# Substitutions in a minibinder against the selenium metabolism protein YedF

## The starting design

The starting design is an 82-residue minibinder that lays two helices against its target, the sulfurtransferase-like selenium metabolism protein YedF from Marinilabiliaceae.

Target sequence: MHTVDTKGHLCPEPLIMARNAMKEVKEGEKMLVISDNETSYQNLMSFLSDLGANPVADQKEGQYFIEITKPAETSSGKEGNPEAYCNIPHNMPEDSNYVVVARGANMGEGDEELGSLLIRGYFNALKGMDNLPTHIIMYNGGVKLALKDTDTSESLAELEDKGVSIIVCGTCIDYYQIKEKVSVGRISNMYQIATKLAEAGHVVYL

Starting binder sequence: GKLSLRERIRRRRQEILRRRLYRITYRIADLLDEKVEREIAAAKRAGASMKQLNAMRAADNRFFRALDRKFVAEIAARVAKV

Predicted complex (target, then binder):
């Protein structure tokens, strides 16, 4: 059975490789396409299905094995454009794209000492999670979490090193006159904050 | 002690300059954020893993943090000379 290994390649390369490999087999023959990531797998399934190749996939040890059957020639312009599939939204659930909002220096409402302990504990726990937020957004009293000489700013810096973007409200920083004390994150305006909140797949409010 | 008129004017000029300079840094931060988010979106469409996307953000975060520290120091120095 003819096999095309697309491991390590990014869109549109896996689709191009599969299309080219199909040229080497006869109508009705089976072939195997191997992928090592979910995005390429989804794009391959969509592309091969549209070509009439009737893909059937199996997943083993973090790899995707896609068996197809060479279709009869029923070409279309879309069949010749793998690039088009890199931009197609898939009907898969949103996986983990979420943002966290700190509206104050405490987690929740209630006792301030407890709330301060809880929000520090939350950021420490977040450092150990596999599913990190793309952004942590801070406004109002929450901007104080990013100030130097705080336990929270140390945890936030570690989260930045892991790829979490810390966004701090500029209006709030100007109000408190604390720009020189901000040790982590980037200062942004309310328009950018509103945009990120509107675009988030899920929003967690602390 | 009351502040002289001259000192009140100087402090007001310092405040105006500080706000103007910080506004520039906010605009720079916005532009860098827009650039990295476009790069992230393109990499995601091209099949980049979550680990690869996180590494791209981490590098951008590190770059901006270093740049921002320099801006804060420069602004403080310029304001003090007014």
């Amino acid at each position: 059975m003819h096999t095309v290994d697309t491991k390590g390649h990014l869109c549109p390369e896996p689709l191009i490789m599969a299309r080219n490999a199909m040229k080497e087999v006869k109508e009705g023959e089976k072939m195997l396409v191997i992928s090592d990531n979910e995005t390429s797998y989804q794009n391959l399934m969509s592309f091969l299905s549209d070509l009439g190749a009737n893909p059937v996939a199996d997943q083993k040890e973090g790899q995707y094995f896609i068996e197809i059957t060479k279709p009869a020639e029923t070409s279309s312009g879309k069949e010749g454009n793998p690039e088009a599939y890199c931009n197609i939204p898939h009907n898969m659930p949103e996986d983990s794209n979420y943002v966290v909002v700190a509206r104050g220096a405490n987690m929740g409402e209630g006792d301030e000492e407890l709330g301060s302990l809880l929000i520090r504990g939350y950021f420490n726990a977040l450092k150990g999670m596999d599913n990190l937020p793309t952004h942590i957004i801070m406004y109002n009293g929450g901007v104080k979490l990013a100030l130097k000489d705080t336990d929270t700013s140390e945890s936030l810096a570690e989260l930045e090193d892991k790829g979490v973007s810390i966004i701090v409200c500029g209006t709030c920083i100007d109000y408190y006159q604390i720009k020189e004390k901000v040790s982590v994150g980037r200062i942004s305006n309310m328009y950018q904050i509103a945009t990120k909140l509107a675009e988030a797949g899920h929003v967690v409010y602390l | 002690g009351k502040l002289s008129l001259r000192e009140r004017i100087r402090r007001r000029r310092q405040e105006i300059l500080r706000r103007r300079l910080y506004r520039i840094t906010y605009r720079i931060a916005d532009l860098l954020d827009e650039k990295v988010e476009r790069e992230i979106a393109a990499a995601k469409r091209a099949g980049a893993s979550m680990k690869q996307l996180n590494a791209m953000r981490a590098a951008d975060n590190r770059f901006f943090r270093a740049l921002d520290r320099k801006f804060v120091a420069e602004i403080a120095a310029r304001v003090a000379k007014v």

All structures and effects described here come from computational prediction, not from measurement.

On the binder's first helix, Y22 and Y26 rest against target D174, K179, E180 and I187. Further along, binder D30, D33 and E37 reach target S188, N189, K196 and H135. On the second helix, binder N61 hydrogen bonds to the target backbone, while D60, R65 and D68 form salt bridges. Target R186 meets both helices, contacting binder A29, D60 and F64.

Each trial alters the parent sequence, meaning the best design so far.

## Trial 1: N to D at position 61

Substituting N to D at position 61 ranks far worse. Binder N61 hydrogen bonds to the backbone of target E160 and V164, whereas the aspartate variant cannot be placed reliably. Aspartate has no side-chain hydrogen bond donor, and its charge probably repels E160.

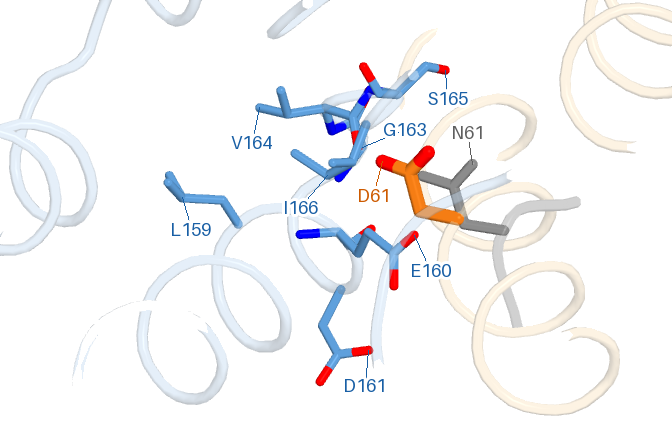
N to D at position 61, overlaid on the parent pose, with the old side chain gray, the new one orange and target residues, including E160 and V164, blue. Dashes in these pictures mark polar contacts in a single prediction; the discussion ignores those that don't recur across predictions.

## Trial 2: L to Q at position 53

With L to Q at position 53, predicted affinity rises. Neither side chain makes lasting contact with the target from this second-helix site, so the contacts do not explain the gain. Q53 joins the parent sequence.

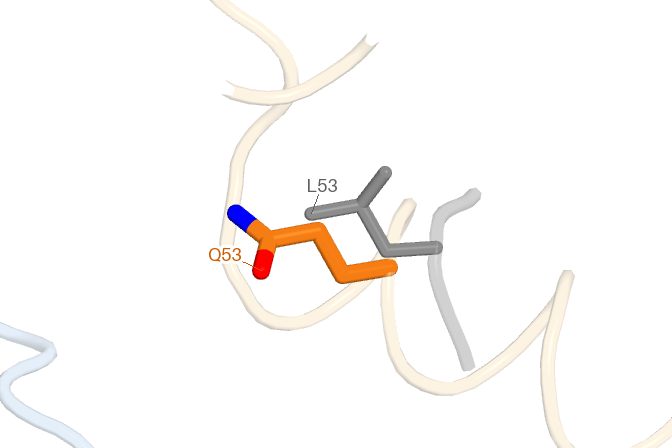
L to Q at position 53, with no target residue near enough to draw.

## Trial 3: N to S at position 54

The variant with N to S at position 54 is predicted to bind far worse. Binder N54, on the second helix, only grazes target K162 and G163, yet serine leaves the binding mode uncertain. Such light contact hardly accounts for so large a loss.

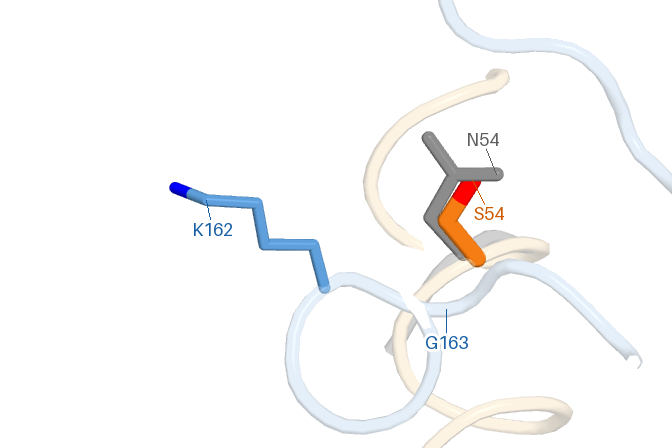
N to S at position 54, overlaid on the parent pose near target K162 and G163.

## Trial 4: E to M at position 37

Changing E to M at position 37 leaves predicted affinity about the same. Glutamate's hydrogen bond to target H135 gives way to methionine packing against target K196. Binder R57 gains a hydrogen bond to the target G163 backbone, and binder Y26 loses one to target D174. These exchanges may cancel out, and the parent sequence keeps E37.

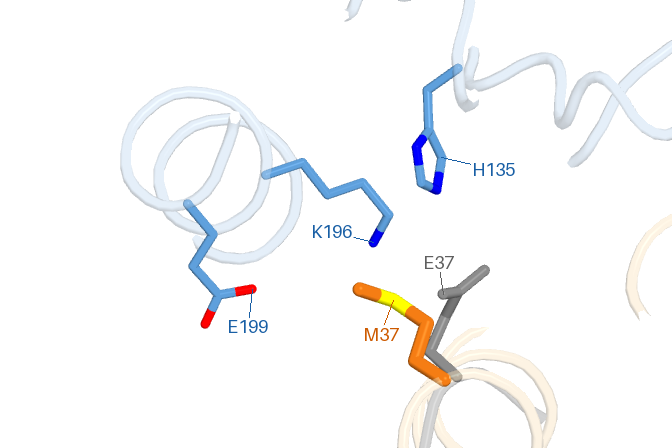
E to M at position 37, with target H135, K196 and E199.

## Trial 5: M to R at position 50

Predicted affinity falls sharply with M to R at position 50. Binder M50, on the second helix, leans on target D95. Arginine could in principle pair with that acid, but the variant has no dependable placement. A nearby opposite charge is apparently not enough.

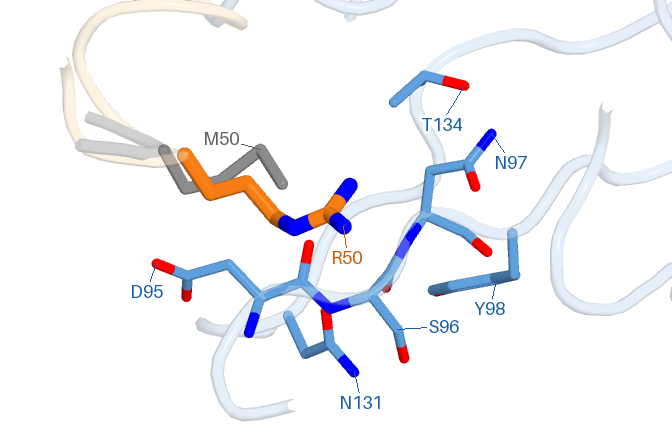
M to R at position 50, overlaid on the parent pose near target D95, S96 and T134.

## Trial 6: N to L at position 61

The substitution N to L at position 61 is predicted to destabilize the complex greatly. Leucine is close to asparagine in size but cannot make its hydrogen bonds to target E160 and V164, and no trustworthy arrangement emerges. Together with aspartate, this points to a need for the amide.

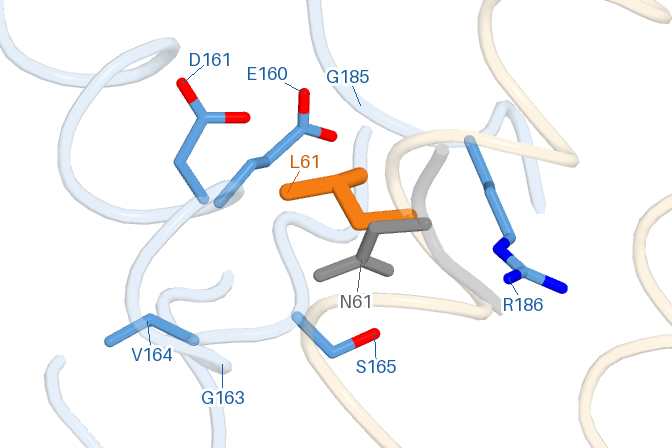
N to L at position 61, overlaid on the parent pose near target E160, V164 and R186.

## Trial 7: Y to L at position 22

With Y to L at position 22, the design ranks worse. Both side chains lie against target K179, but the broad aromatic ring may cover the lysine's hydrocarbon stem better than leucine does.

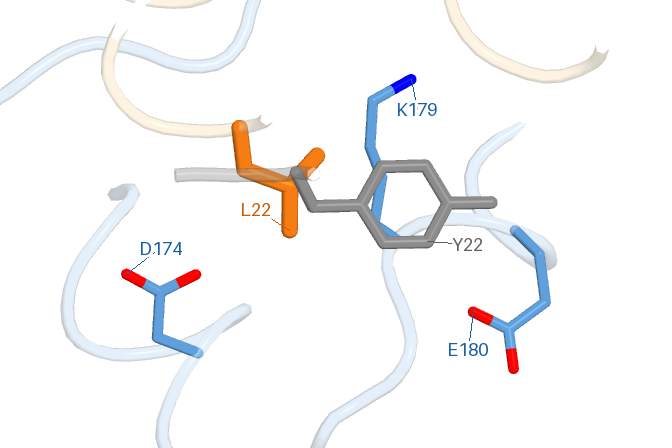
Y to L at position 22, with target D174, K179 and E180.

## Trial 8: M to Q at position 50

Predicted affinity is much lower with M to Q at position 50. Methionine rests on target D95, while glutamine leaves the binder's position unresolved. Since both polar replacements fare badly, methionine's flexible, nonpolar chain may be what matters.

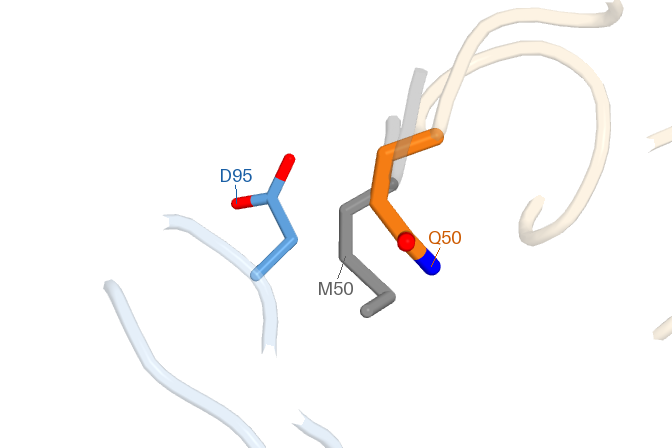
M to Q at position 50, overlaid on the parent pose near target D95.

## Trial 9: D to V at position 60

Substituting D to V at position 60 is predicted to destabilize the complex. The salt bridge to target R186 disappears, and valine finds no lasting partner. Binder N61 picks up a hydrogen bond to R186, but binder Y26 and E37 lose theirs to target D174 and H135. The missing charge pair is a likely cause.

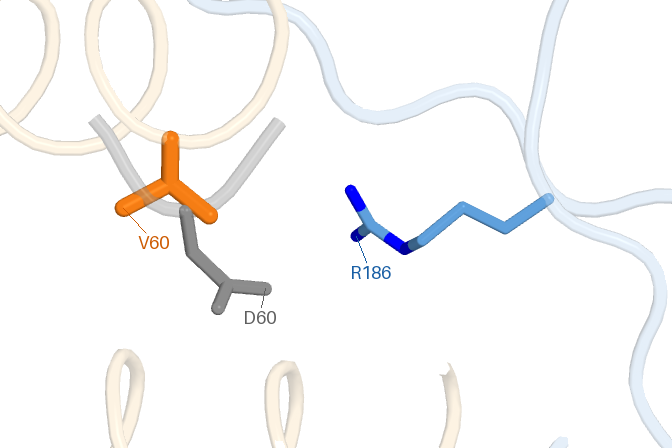
D to V at position 60, with target R186.

## Trial 10: R to K at position 65

The variant with R to K at position 65 ranks far worse. Binder R65 forms a salt bridge with target E160, and although lysine keeps the charge, it yields no reliable complex. Arginine's reach and its flat array of hydrogen bond donors may both be needed.

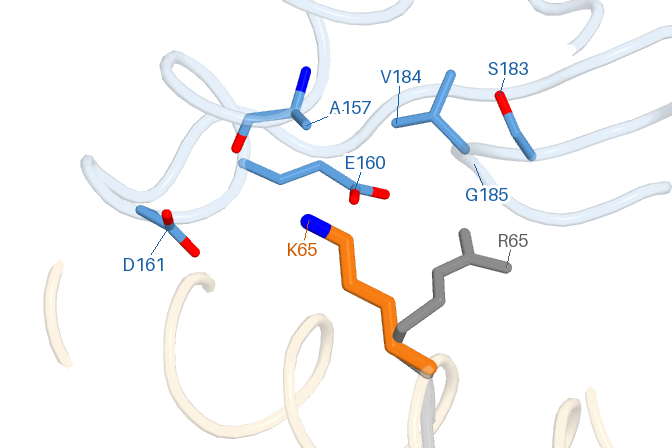
R to K at position 65, overlaid on the parent pose near target E160 and D161.

## Trial 11: A to D at position 29

Predicted affinity falls with A to D at position 29. Alanine brushes target R186 and I187, whereas aspartate brushes only I187. It forms no salt bridge with the arginine, so it may bring an unpaired charge into the interface.

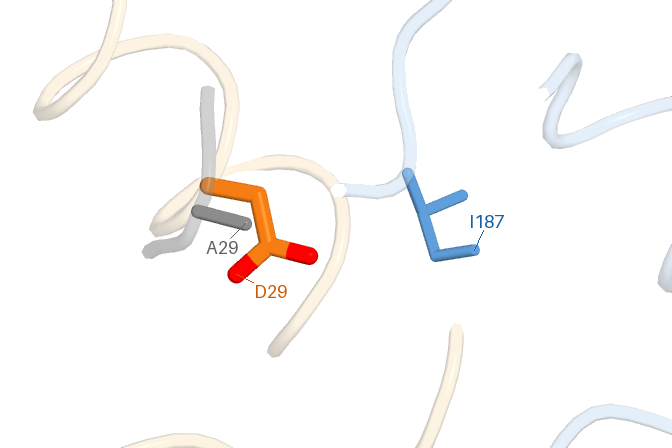
A to D at position 29, with target I187.

## Trial 12: R to K at position 45

With R to K at position 45, the ranking is essentially unchanged. Neither residue holds a contact with the target from this first-helix site, which fits the lack of effect. The parent sequence keeps R45.

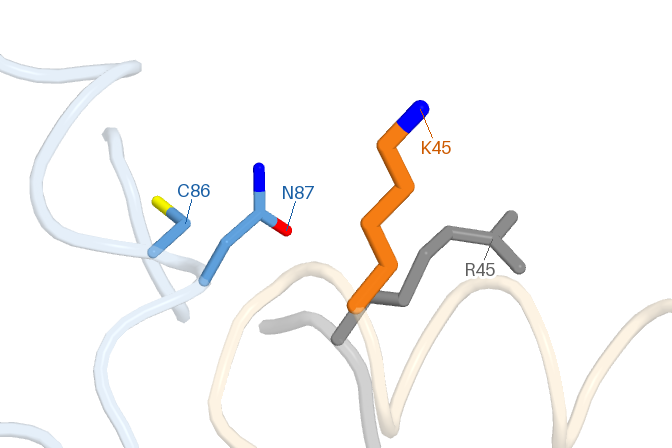
R to K at position 45, with target C86 and N87.

## Trial 13: R to I at position 65

Changing R to I at position 65 gives much lower predicted affinity. Isoleucine merely skims target E160, where arginine makes a salt bridge. The binder shifts, and its Y26 loses the hydrogen bond to target D174. As with lysine, the result suggests that arginine helps hold the binder in place.

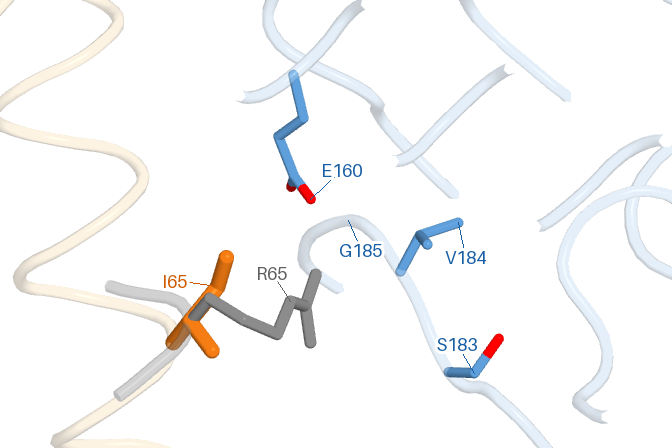
R to I at position 65, with target E160, S183, V184 and G185.

## Trial 14: N to D at position 54

The substitution N to D at position 54 ranks far worse. Asparagine's faint contact with target K162 and G163 gives way to an uncertain binding mode, despite the nearby lysine. Serine and aspartate both lack the amide, which may have a role that the contacts do not reveal.

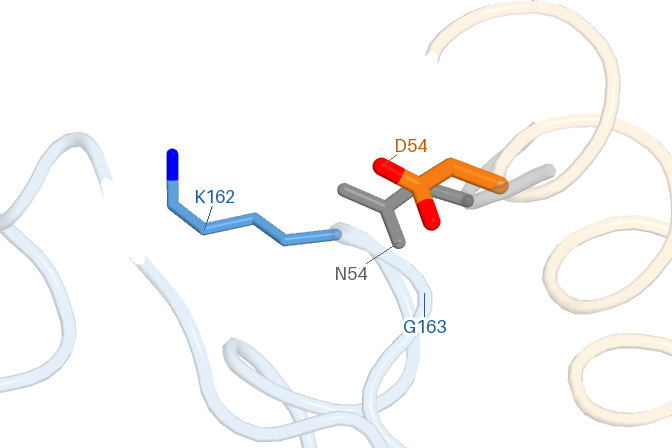
N to D at position 54, overlaid on the parent pose near target K162 and G163.

## Trial 15: A to T at position 29

With A to T at position 29, the design is predicted to bind far better. Where alanine only brushes target R186 and I187, threonine packs against R186, plausibly filling space without aspartate's charge.

Its neighbours also rearrange. Binder E37 gains a salt bridge to R186, binder D33 moves its packing from R186 to target Q192, and binder D30 trades a hydrogen bond with target S188 for a backbone one with Q192. Binder E34 loses its hydrogen bond to Q192. T29 joins Q53 in the parent sequence.

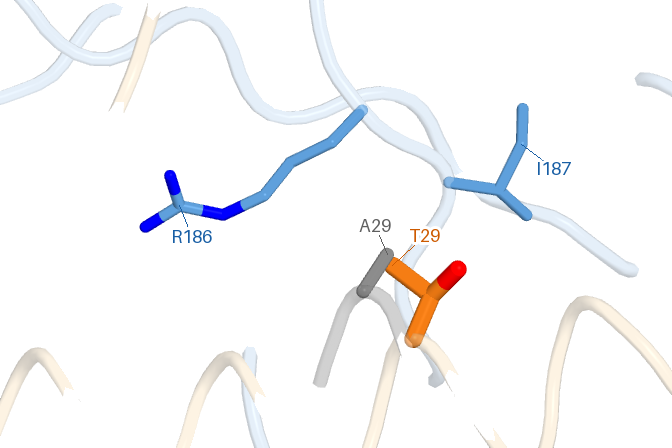
A to T at position 29, with target R186 and I187.

## Trial 16: E to D at position 37

Predicted affinity is lower with E to D at position 37. Glutamate now reaches target H135, R186 and K196, but aspartate keeps only the K196 salt bridge, probably because it is one carbon shorter. Binder D30 and D33 lose contacts with target Q192. New hydrogen bonds from binder E34 to Q192 and binder N61 to R186 apparently do not compensate.

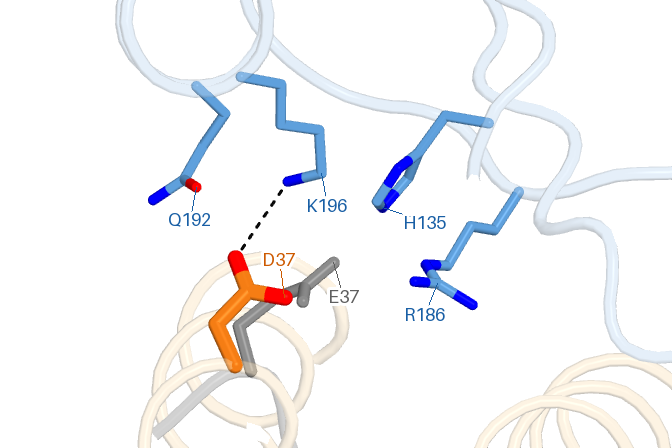
E to D at position 37, with target H135, R186, Q192 and K196.

## Trial 17: D to E at position 33

The variant with D to E at position 33 is predicted to bind far worse. The salt bridges to target R186 and K196 survive, but packing against target Q192 does not. Binder D30 also loses its backbone hydrogen bond to Q192, and binder E37 its packing against K196. The longer acid may disturb a closely fitted network.

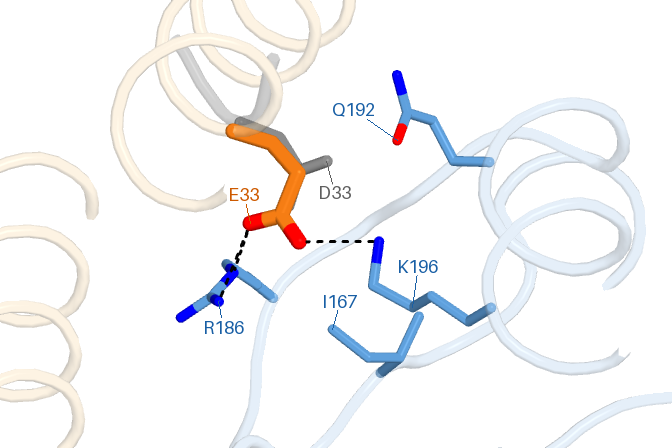
D to E at position 33, with target I167, R186, Q192 and K196.

## The final design

The best design carries L to Q at position 53 and A to T at position 29. It ranks far better than the start, and its interface is predicted with confidence.

Final binder sequence: GKLSLRERIRRRRQEILRRRLYRITYRITDLLDEKVEREIAAAKRAGASMKQQNAMRAADNRFFRALDRKFVAEIAARVAKV

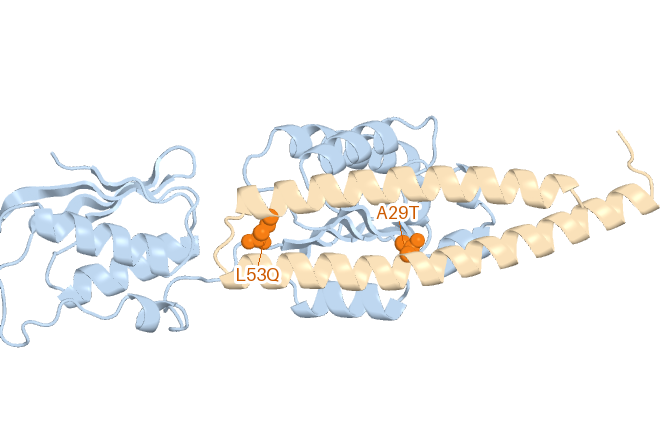
The final complex, with the target pale blue, the binder pale orange and the substituted binder side chains T29 and Q53 as orange spheres.

## What this target wants from a binder

The predictions favor acids of the appropriate length around target R186 and K196: aspartate at binder positions 33 and 60, and glutamate over aspartate at 37. Methionine is tolerated at 37, though it is tried only before T29 is present. At position 29, threonine packed against R186 ranks above both alanine and aspartate.

Around target E160, the predictions favor binder N61 for backbone hydrogen bonds and binder R65 for the salt bridge. Against target K179, they prefer tyrosine to leucine at position 22. They also favor binder M50, Q53 and N54, for less evident reasons. Binder R18, R23, Y26, D30, R57, F64 and D68 contribute contacts but are untested.

The substitutions to avoid, by these predictions, include polar replacements for M50, loss of the amide at 54 or 61, and removal of the salt bridges at 60 or 65. Even charge-preserving swaps rank worse at 33, 37 and 65, so this surface appears to select for side-chain length and shape as well as charge.